# A nanobody against a Swt1-like HEPN domain protein

The surface this nanobody covers is mostly helical, with a patch of nonpolar side chains bordered by polar and charged ones. It belongs to a Swt1-like HEPN domain-containing protein from Fictibacillus. All structures and outcomes here are computed, and none is measured.

Target sequence: MQEQIRHMKNAYAQLYEIENTLRLIITSTMETKYGANWYNIISIKLLKRRPHKEFINLNFHELITLFRISPELIKIFPINIIKSFPSIYPIRNKIAHCKYLNDDELLKLNNFHLRFINVLSSMQKVKIDRYSIETFGKH

Starting nanobody: DVQLQASGGGSVQAGGSLRLSCVASQNIGSFIILGWYRQVPGSQRERVALISSVFTDFAGSVEGRFTISRDNAKNSIYLQMNNLKPEDSAVYYCRALFGGDYWGQGTQVTVSS

In silico complex, binder last:
Amino acid sequence: MQEQIRHMKNAYAQLYEIENTLRLIITSTMETKYGANWYNIISIKLLKRRPHKEFINLNFHELITLFRISPELIKIFPINIIKSFPSIYPIRNKIAHCKYLNDDELLKLNNFHLRFINVLSSMQKVKIDRYSIETFGKH
Amino acid sequence: DVQLQASGGGSVQAGGSLRLSCVASQNIGSFIILGWYRQVPGSQRERVALISSVFTDFAGSVEGRFTISRDNAKNSIYLQMNNLKPEDSAVYYCRALFGGDYWGQGTQVTVSS
Repeated sequence: MQEQIRHMKNAYAQLYEIENTLRLIITSTMETKYGANWYNIISIKLLKRRPHKEFINLNFHELITLFRISPELIKIFPINIIKSFPSIYPIRNKIAHCKYLNDDELLKLNNFHLRFINVLSSMQKVKIDRYSIETFGKH
Repeated sequence: DVQLQASGGGSVQAGGSLRLSCVASQNIGSFIILGWYRQVPGSQRERVALISSVFTDFAGSVEGRFTISRDNAKNSIYLQMNNLKPEDSAVYYCRALFGGDYWGQGTQVTVSS
């Protein structure tokens, strides 16, 4: 009981970080291109309809859909990472319904979370290098 | 209904530093994303920095010069601004997202050459 509770706390934390980092990346990327009204704009442009709920209320698979259909978002992650997100949908649904994960599911989520964090770290390094090159190149 | 109080603005010479603070009236742990935006008169607010639990994002114009942090115990987020330039002059607003969508009242930053 105590060990399973600890595992589920960690699993929830991993999912929380993945899902909400995706919301941050979507928000920052789309605000840069479309401004403050970005969600209404992309809903009409990409989804061909007005939004029926606020962006915060999109569930995990809806966030991944935005990454797949948007030219600005699809290239942020390696395509193999984007294609692998659906493999954790059953795990995400179990966590959302307060169901225990077995050892294989815990391992799968942990490995996915590590890959995700490593990709984020690489993204930060690439952005810094590009900025430095552009700054020095113009002097 | 959440209130955000931004402070720490002021006047500084180019190359100088400032630290902005934003204090929330409620536990900031209820907000998924916190951040700073800035606005020059006649322009729209532009994103400066966002922070989640594991990721920070910066506008290209400030990357490498600014850092963002949060202190959940003090219900606060901070923007450390180094190597300031005249083009950084603006009203800076803090924002709390995904527990609502709330803005602070803003704090003026003026950088003179």

Numbering runs sequentially along each chain, without an antibody scheme. The binder's CDR2 loop lies against the target's Thr21, Leu24, Ile25, Leu120 and Gln124, CDR1 sits near Asn20, and framework and CDR3 residues meet Glu31. Each trial alters the running best, initially this starting design.

## Trial 1: I32L

What happens to predicted binding with I32L is that it goes down. In CDR1, Ile32 rests against the target's Asn20 and Ile56, whereas the leucine variant has no reliable placement. The two side chains are equal in size, so leucine's different branching may fit poorly.

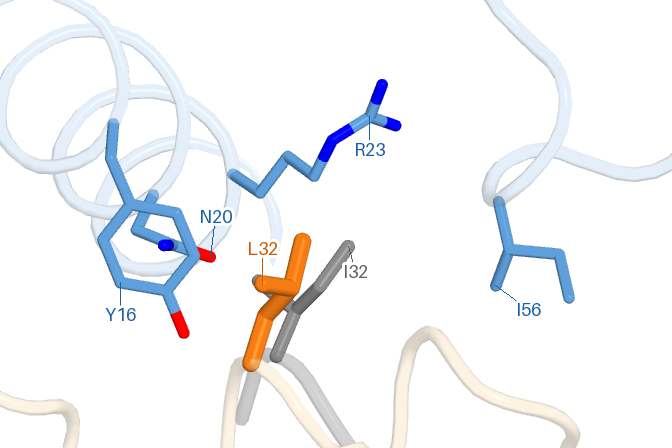
I32L near target Tyr16, Asn20, Arg23 and Ile56, with the old side chain gray, the new one orange and target residues blue. Here and below, any dashes link polar atoms that lie close in one sampled model; the description keeps to bonds found in a majority of the models.

## Trial 2: S53G and F55H

The binder with S53G and F55H is predicted to underperform the running best. In CDR2, Ser53 only grazes the target's Tyr16 and Glu17, but Phe55 lies against Thr21, Leu24, Ile25, Leu120 and Gln124. The variant's position is uncertain. Polar histidine may suit that oily patch poorly, or glycine may loosen the loop.

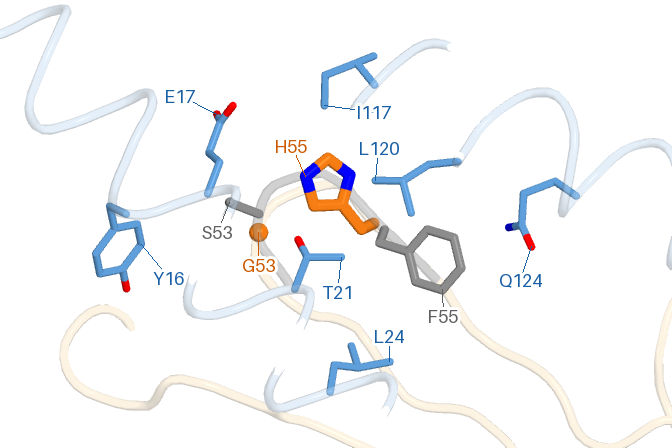
S53G and F55H overlaid on the earlier pose, near target Glu17, Leu24 and Leu120.

## Trial 3: I33D

Note on I33D: predicted binding goes down. Ile33 of CDR1 contacts the target's Arg23 and Leu24, and no convincing pose emerges with aspartate. Although it could in principle pair with Arg23, putting a charge against Leu24 probably costs more.

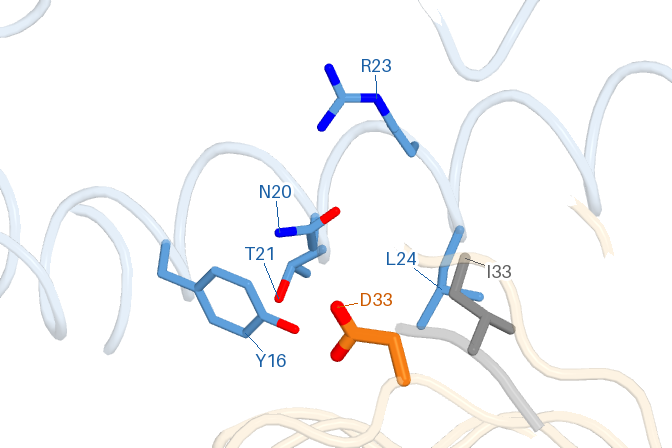
I33D beside target Asn20, Arg23 and Leu24.

## Trial 4: S53K and F55W

With S53K and F55W, expected binding falls. Both CDR2 side chains grow, and the complex cannot be modelled with confidence. Tryptophan may crowd the patch around the target's Leu24 and Leu120, or lysine may not fit beside Glu17; the trial cannot separate the two.

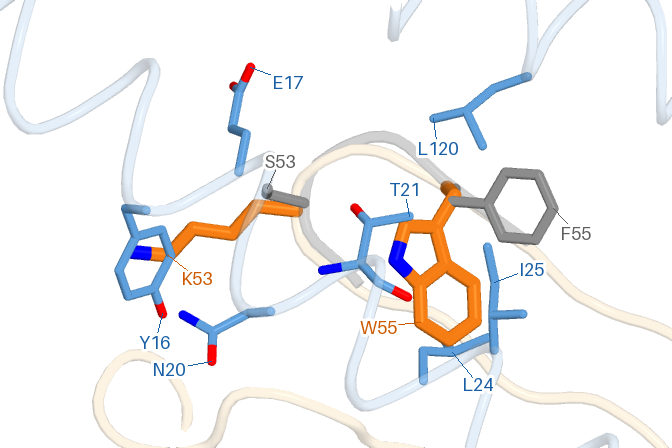
S53K and F55W overlaid on the earlier pose, near target Glu17, Leu24 and Leu120.

## Trial 5: S52N

The binder with S52N is predicted to outbind the running best by a wide margin. Ser52 in CDR2 scarcely reaches the target's Thr21 and Leu24. Asparagine hydrogen-bonds to Thr21 and packs against Leu24, so its longer reach and polar tip probably both help.

The pose also shifts: the binder's Phe31 gains contact with target Ala13, Tyr16 and Glu17, while its Ile32 leaves Asn20. S52N is carried forward.

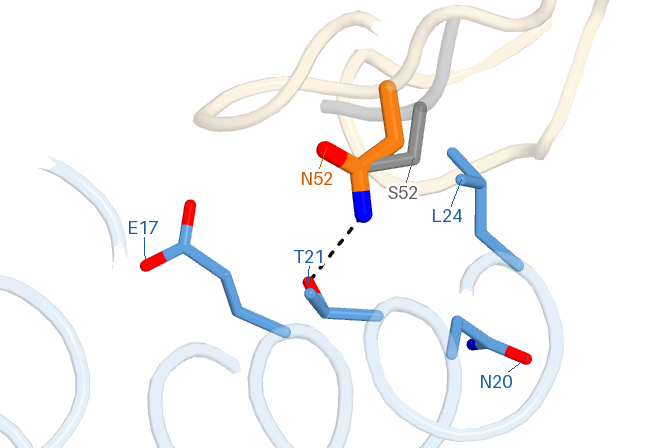
S52N beside target Thr21 and Leu24.

## Trial 6: N52I

Note on N52I: predicted binding goes down sharply. Isoleucine could offer the target's Leu24 a nonpolar partner, but its side chain cannot hydrogen-bond to Thr21, and the variant finds no dependable pose. This suggests that the site needs asparagine's polarity or shape as well as its size.

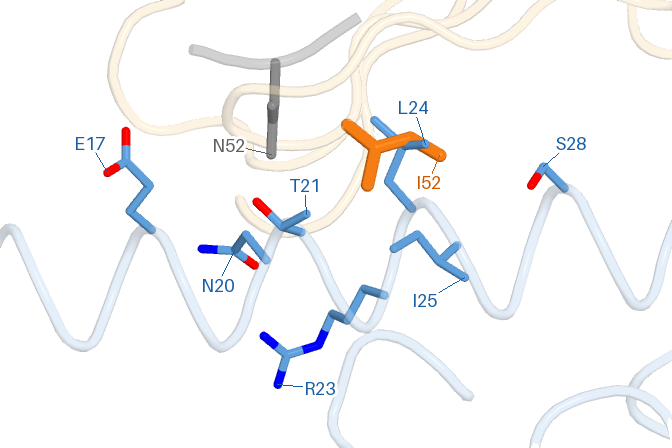
N52I overlaid on the earlier pose, near target Thr21 and Leu24.

## Trial 7: D57L

What happens to modelled binding with D57L is that it drops steeply. Asp57 in CDR2 touches the target's Ser28 and forms a salt bridge with Lys127. The leucine variant's placement is unresolved, plausibly because that charge pair helps hold the loop down.

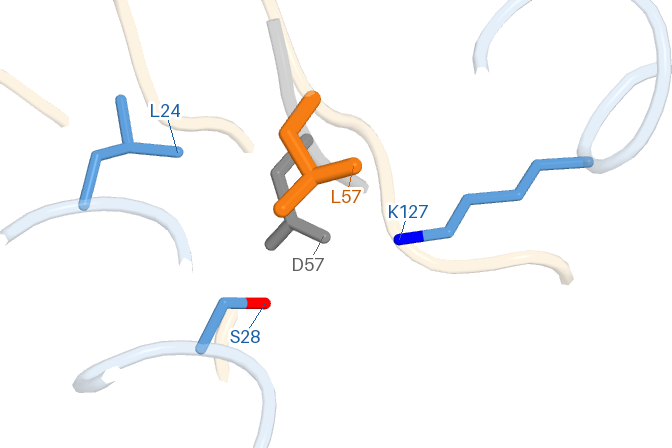
D57L near target Leu24, Ser28 and Lys127.

## Trial 8: T56K and R95T

The binder with T56K and R95T is expected to underperform the running best badly. Thr56 in CDR2 hydrogen-bonds to the target's Gln124 through backbone and side chain, and Arg95 in CDR3 forms a salt bridge with Glu31. No trustworthy pose remains. Threonine cannot replace that salt bridge, and lysine brings positive charge near the target's Lys127, so either substitution could be responsible.

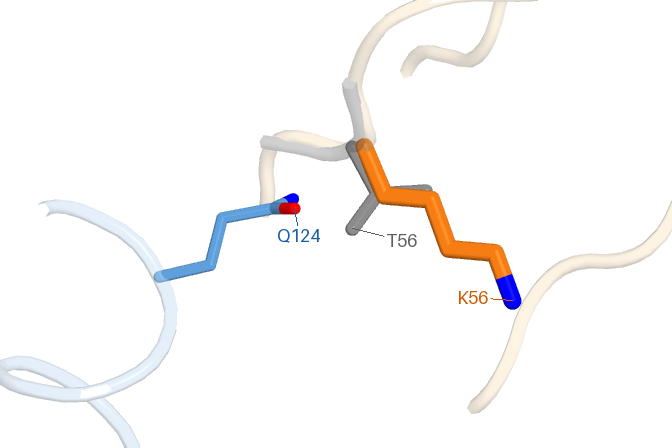
T56K overlaid on the earlier pose, beside target Gln124.

## Trial 9: S53R

Note on S53R: computed binding goes down a long way. In the running best, Ser53 hydrogen-bonds to the target's Glu17. Arginine forms a salt bridge there instead, while the binder's Phe31 loses its contact with Glu17. The bulkier side chain may disturb neighbouring packing, so a new charge pair is no guarantee of improvement.

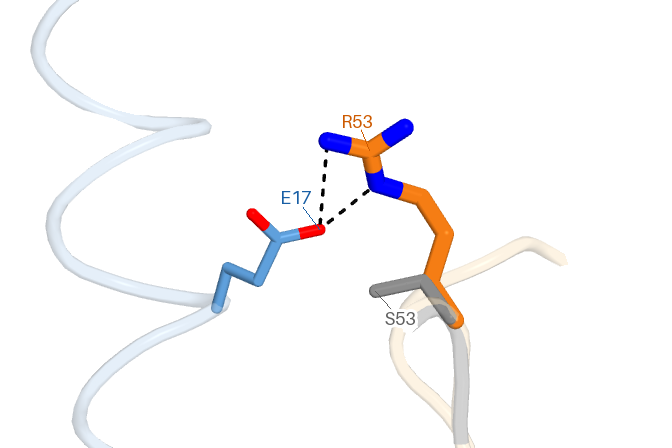
S53R beside target Glu17.

## Trial 10: V54T

With V54T, predicted binding falls substantially. Val54 of CDR2 nestles against the target's Glu17, Ile117 and Leu120, and the threonine variant cannot be placed reliably. Threonine keeps nearly the same shape but trades a methyl for a hydroxyl, which is probably costly to bury against isoleucine and leucine.

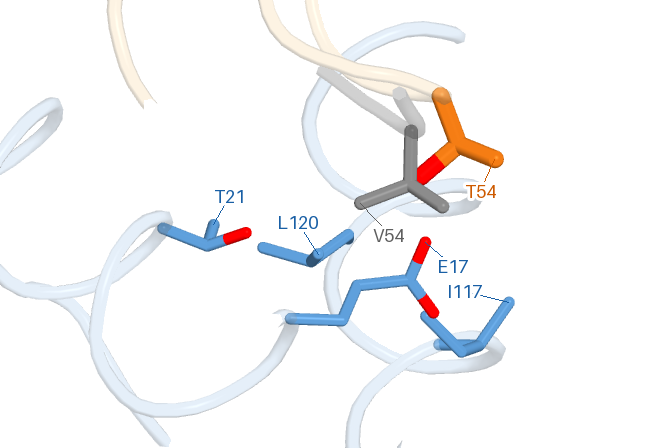
V54T overlaid on the earlier pose, among target Glu17, Thr21, Ile117 and Leu120.

## Trial 11: L97I

The binder with L97I roughly matches the running best in predicted binding. Either side chain at this CDR3 position packs against the target's Ile56, which seems indifferent to the branching. The binder's Ile33 loses a contact with Asn20 at no evident cost. Leu97 stays.

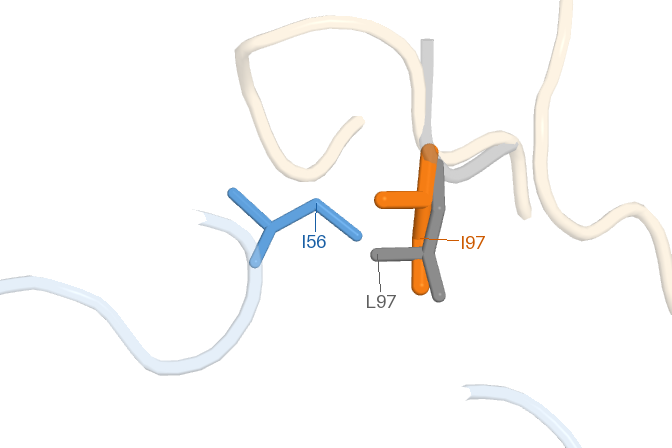
L97I beside target Ile56, with the old binder overlaid on the new pose.

## Trial 12: I32A

Note on I32A: predicted binding goes up. By now Ile32 only brushes the target's Tyr16. Alanine makes no steady target contact, and the binder's Ile33 loses its contact with Asn20, so the contacts do not explain the gain. A smaller residue may let CDR1 settle more easily, which would also fit leucine's earlier result. I32A is carried forward.

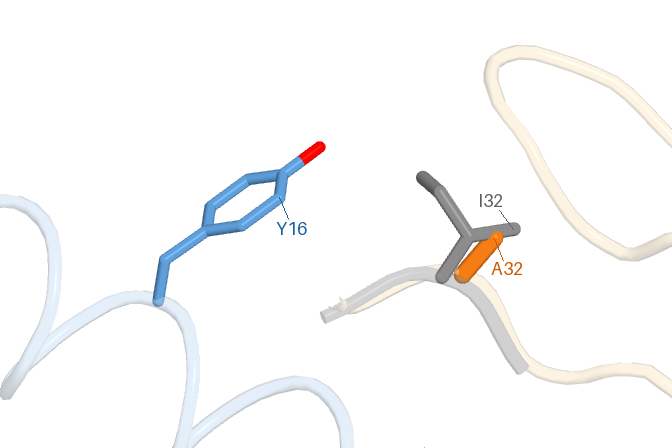
I32A near target Tyr16.

## Trial 13: F55Y

What happens to predicted binding with F55Y is that it stays about level. Tyrosine keeps phenylalanine's contacts with the target's Leu24, Ile25, Leu120, Met123 and Gln124, although the binder's Leu50 loses touch with Ser28. The shared ring apparently does the work, with the hydroxyl simply tolerated. Phe55 is retained.

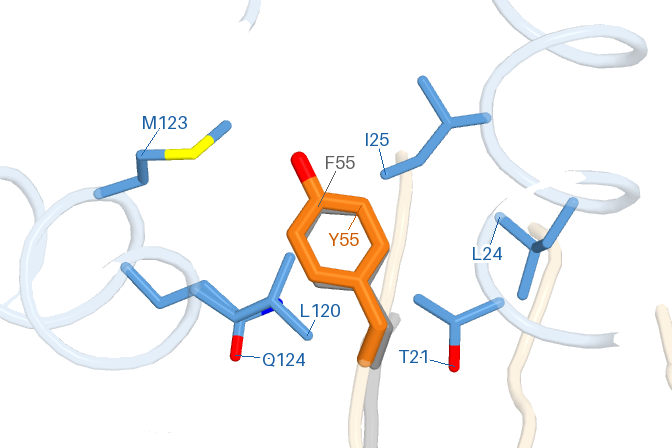
F55Y among target Leu24, Ile25, Leu120, Met123 and Gln124.

## Trial 14: L50I

The binder with L50I is predicted to fall far short of the running best. Leu50 in CDR2 lies across the target's Leu24, Thr27 and Ser28. Isoleucine keeps Leu24 and Thr27 but loses Ser28, which gains a hydrogen bond from the binder's Asp57. That hardly explains so large a drop, since F55Y loses the same contact harmlessly. Branching close to the backbone may fit poorly here.

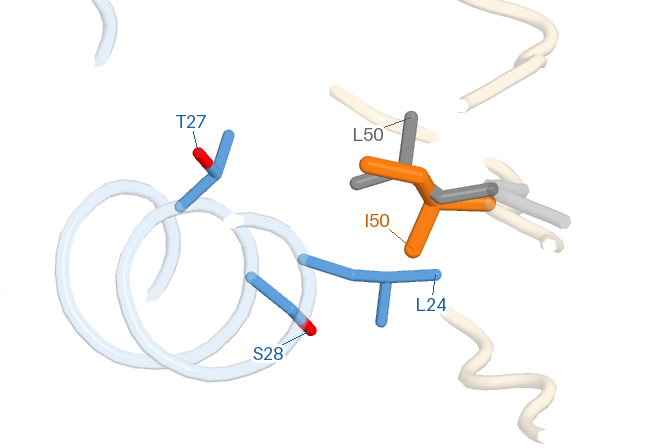
L50I beside target Leu24, Thr27 and Ser28.

## Trial 15: T56L

Note on T56L: expected binding more or less stays put. The hydrogen bonds from Thr56 to the target's Gln124 disappear, the pose shifts, and leucine packs against Val126. Nonpolar contact may compensate for the lost bonds. Thr56 remains in the running best.

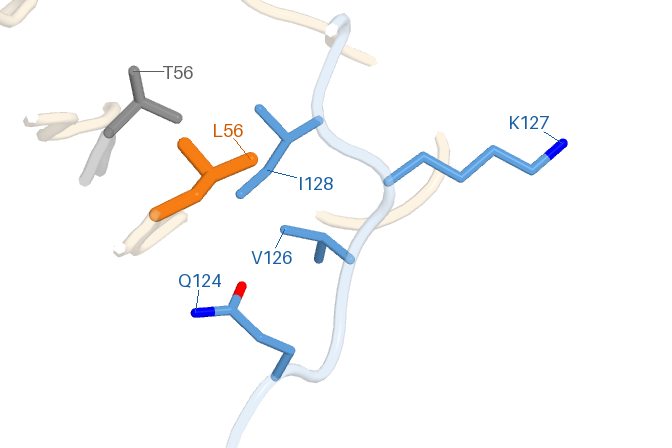
T56L near target Gln124, Val126 and Lys127.

## Trial 16: F31I and I33P

With F31I and I33P, predicted binding rises. At position 31 of CDR1, isoleucine keeps the target's Tyr16 and Glu17 and exchanges Ala13 for Asn20. At position 33, proline keeps Leu24 and exchanges Arg23 for Asn20. Elsewhere, the binder's Leu50 loses Ser28, and its Phe55 loses Leu24 and Ile25.

Proline may stiffen the loop while, unlike aspartate, remaining nonpolar against Leu24. Neither substitution is tested alone, so the credit belongs to the pair, and both are kept.

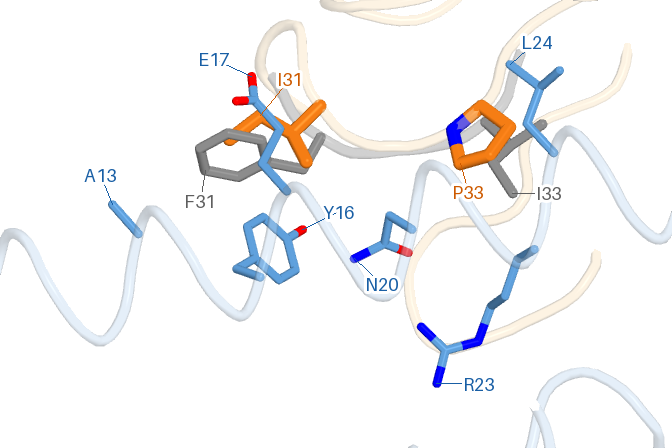
F31I and I33P near target Ala13, Tyr16, Glu17, Asn20, Arg23 and Leu24.

## The resulting design

The best design overall carries F31I, I32A, I33P and S52N. It is predicted to bind far better than the starting nanobody, with a confidently modelled interface.

Final sequence: DVQLQASGGGSVQAGGSLRLSCVASQNIGSIAPLGWYRQVPGSQRERVALINSVFTDFAGSVEGRFTISRDNAKNSIYLQMNNLKPEDSAVYYCRALFGGDYWGQGTQVTVSS

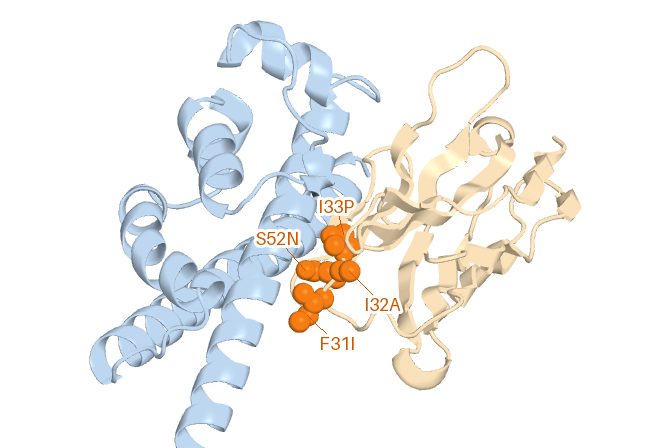
The whole final complex, with the target pale blue, the binder pale orange and side chains that differ from the start as orange spheres.

## What this target wants from a binder

The predictions favor a closely fitted CDR2. Its polar partners are Asn52 for the target's Thr21, a small Ser53 for Glu17, and acidic Asp57 for Lys127. Its nonpolar partners are Leu50 against Leu24, Val54 against Ile117 and Leu120, and phenylalanine or tyrosine at 55 against Leu120 and Met123.

In CDR1, they favor alanine at 32 and the pairing of Ile31 with Pro33 around the target's Asn20. Binder position 56 accepts threonine or leucine, and 97 leucine or isoleucine. The binder's Tyr37, Arg47 and Arg95 converge on target Glu31 in the model, though none is tested alone.

The predictions argue against charge at binder position 33, a hydroxyl at 54, arginine at 53, and replacing Asn52 or Asp57 with a nonpolar residue. Even swaps between leucine and isoleucine are disfavored at 32 and 50, where shape appears to matter as much as chemical class.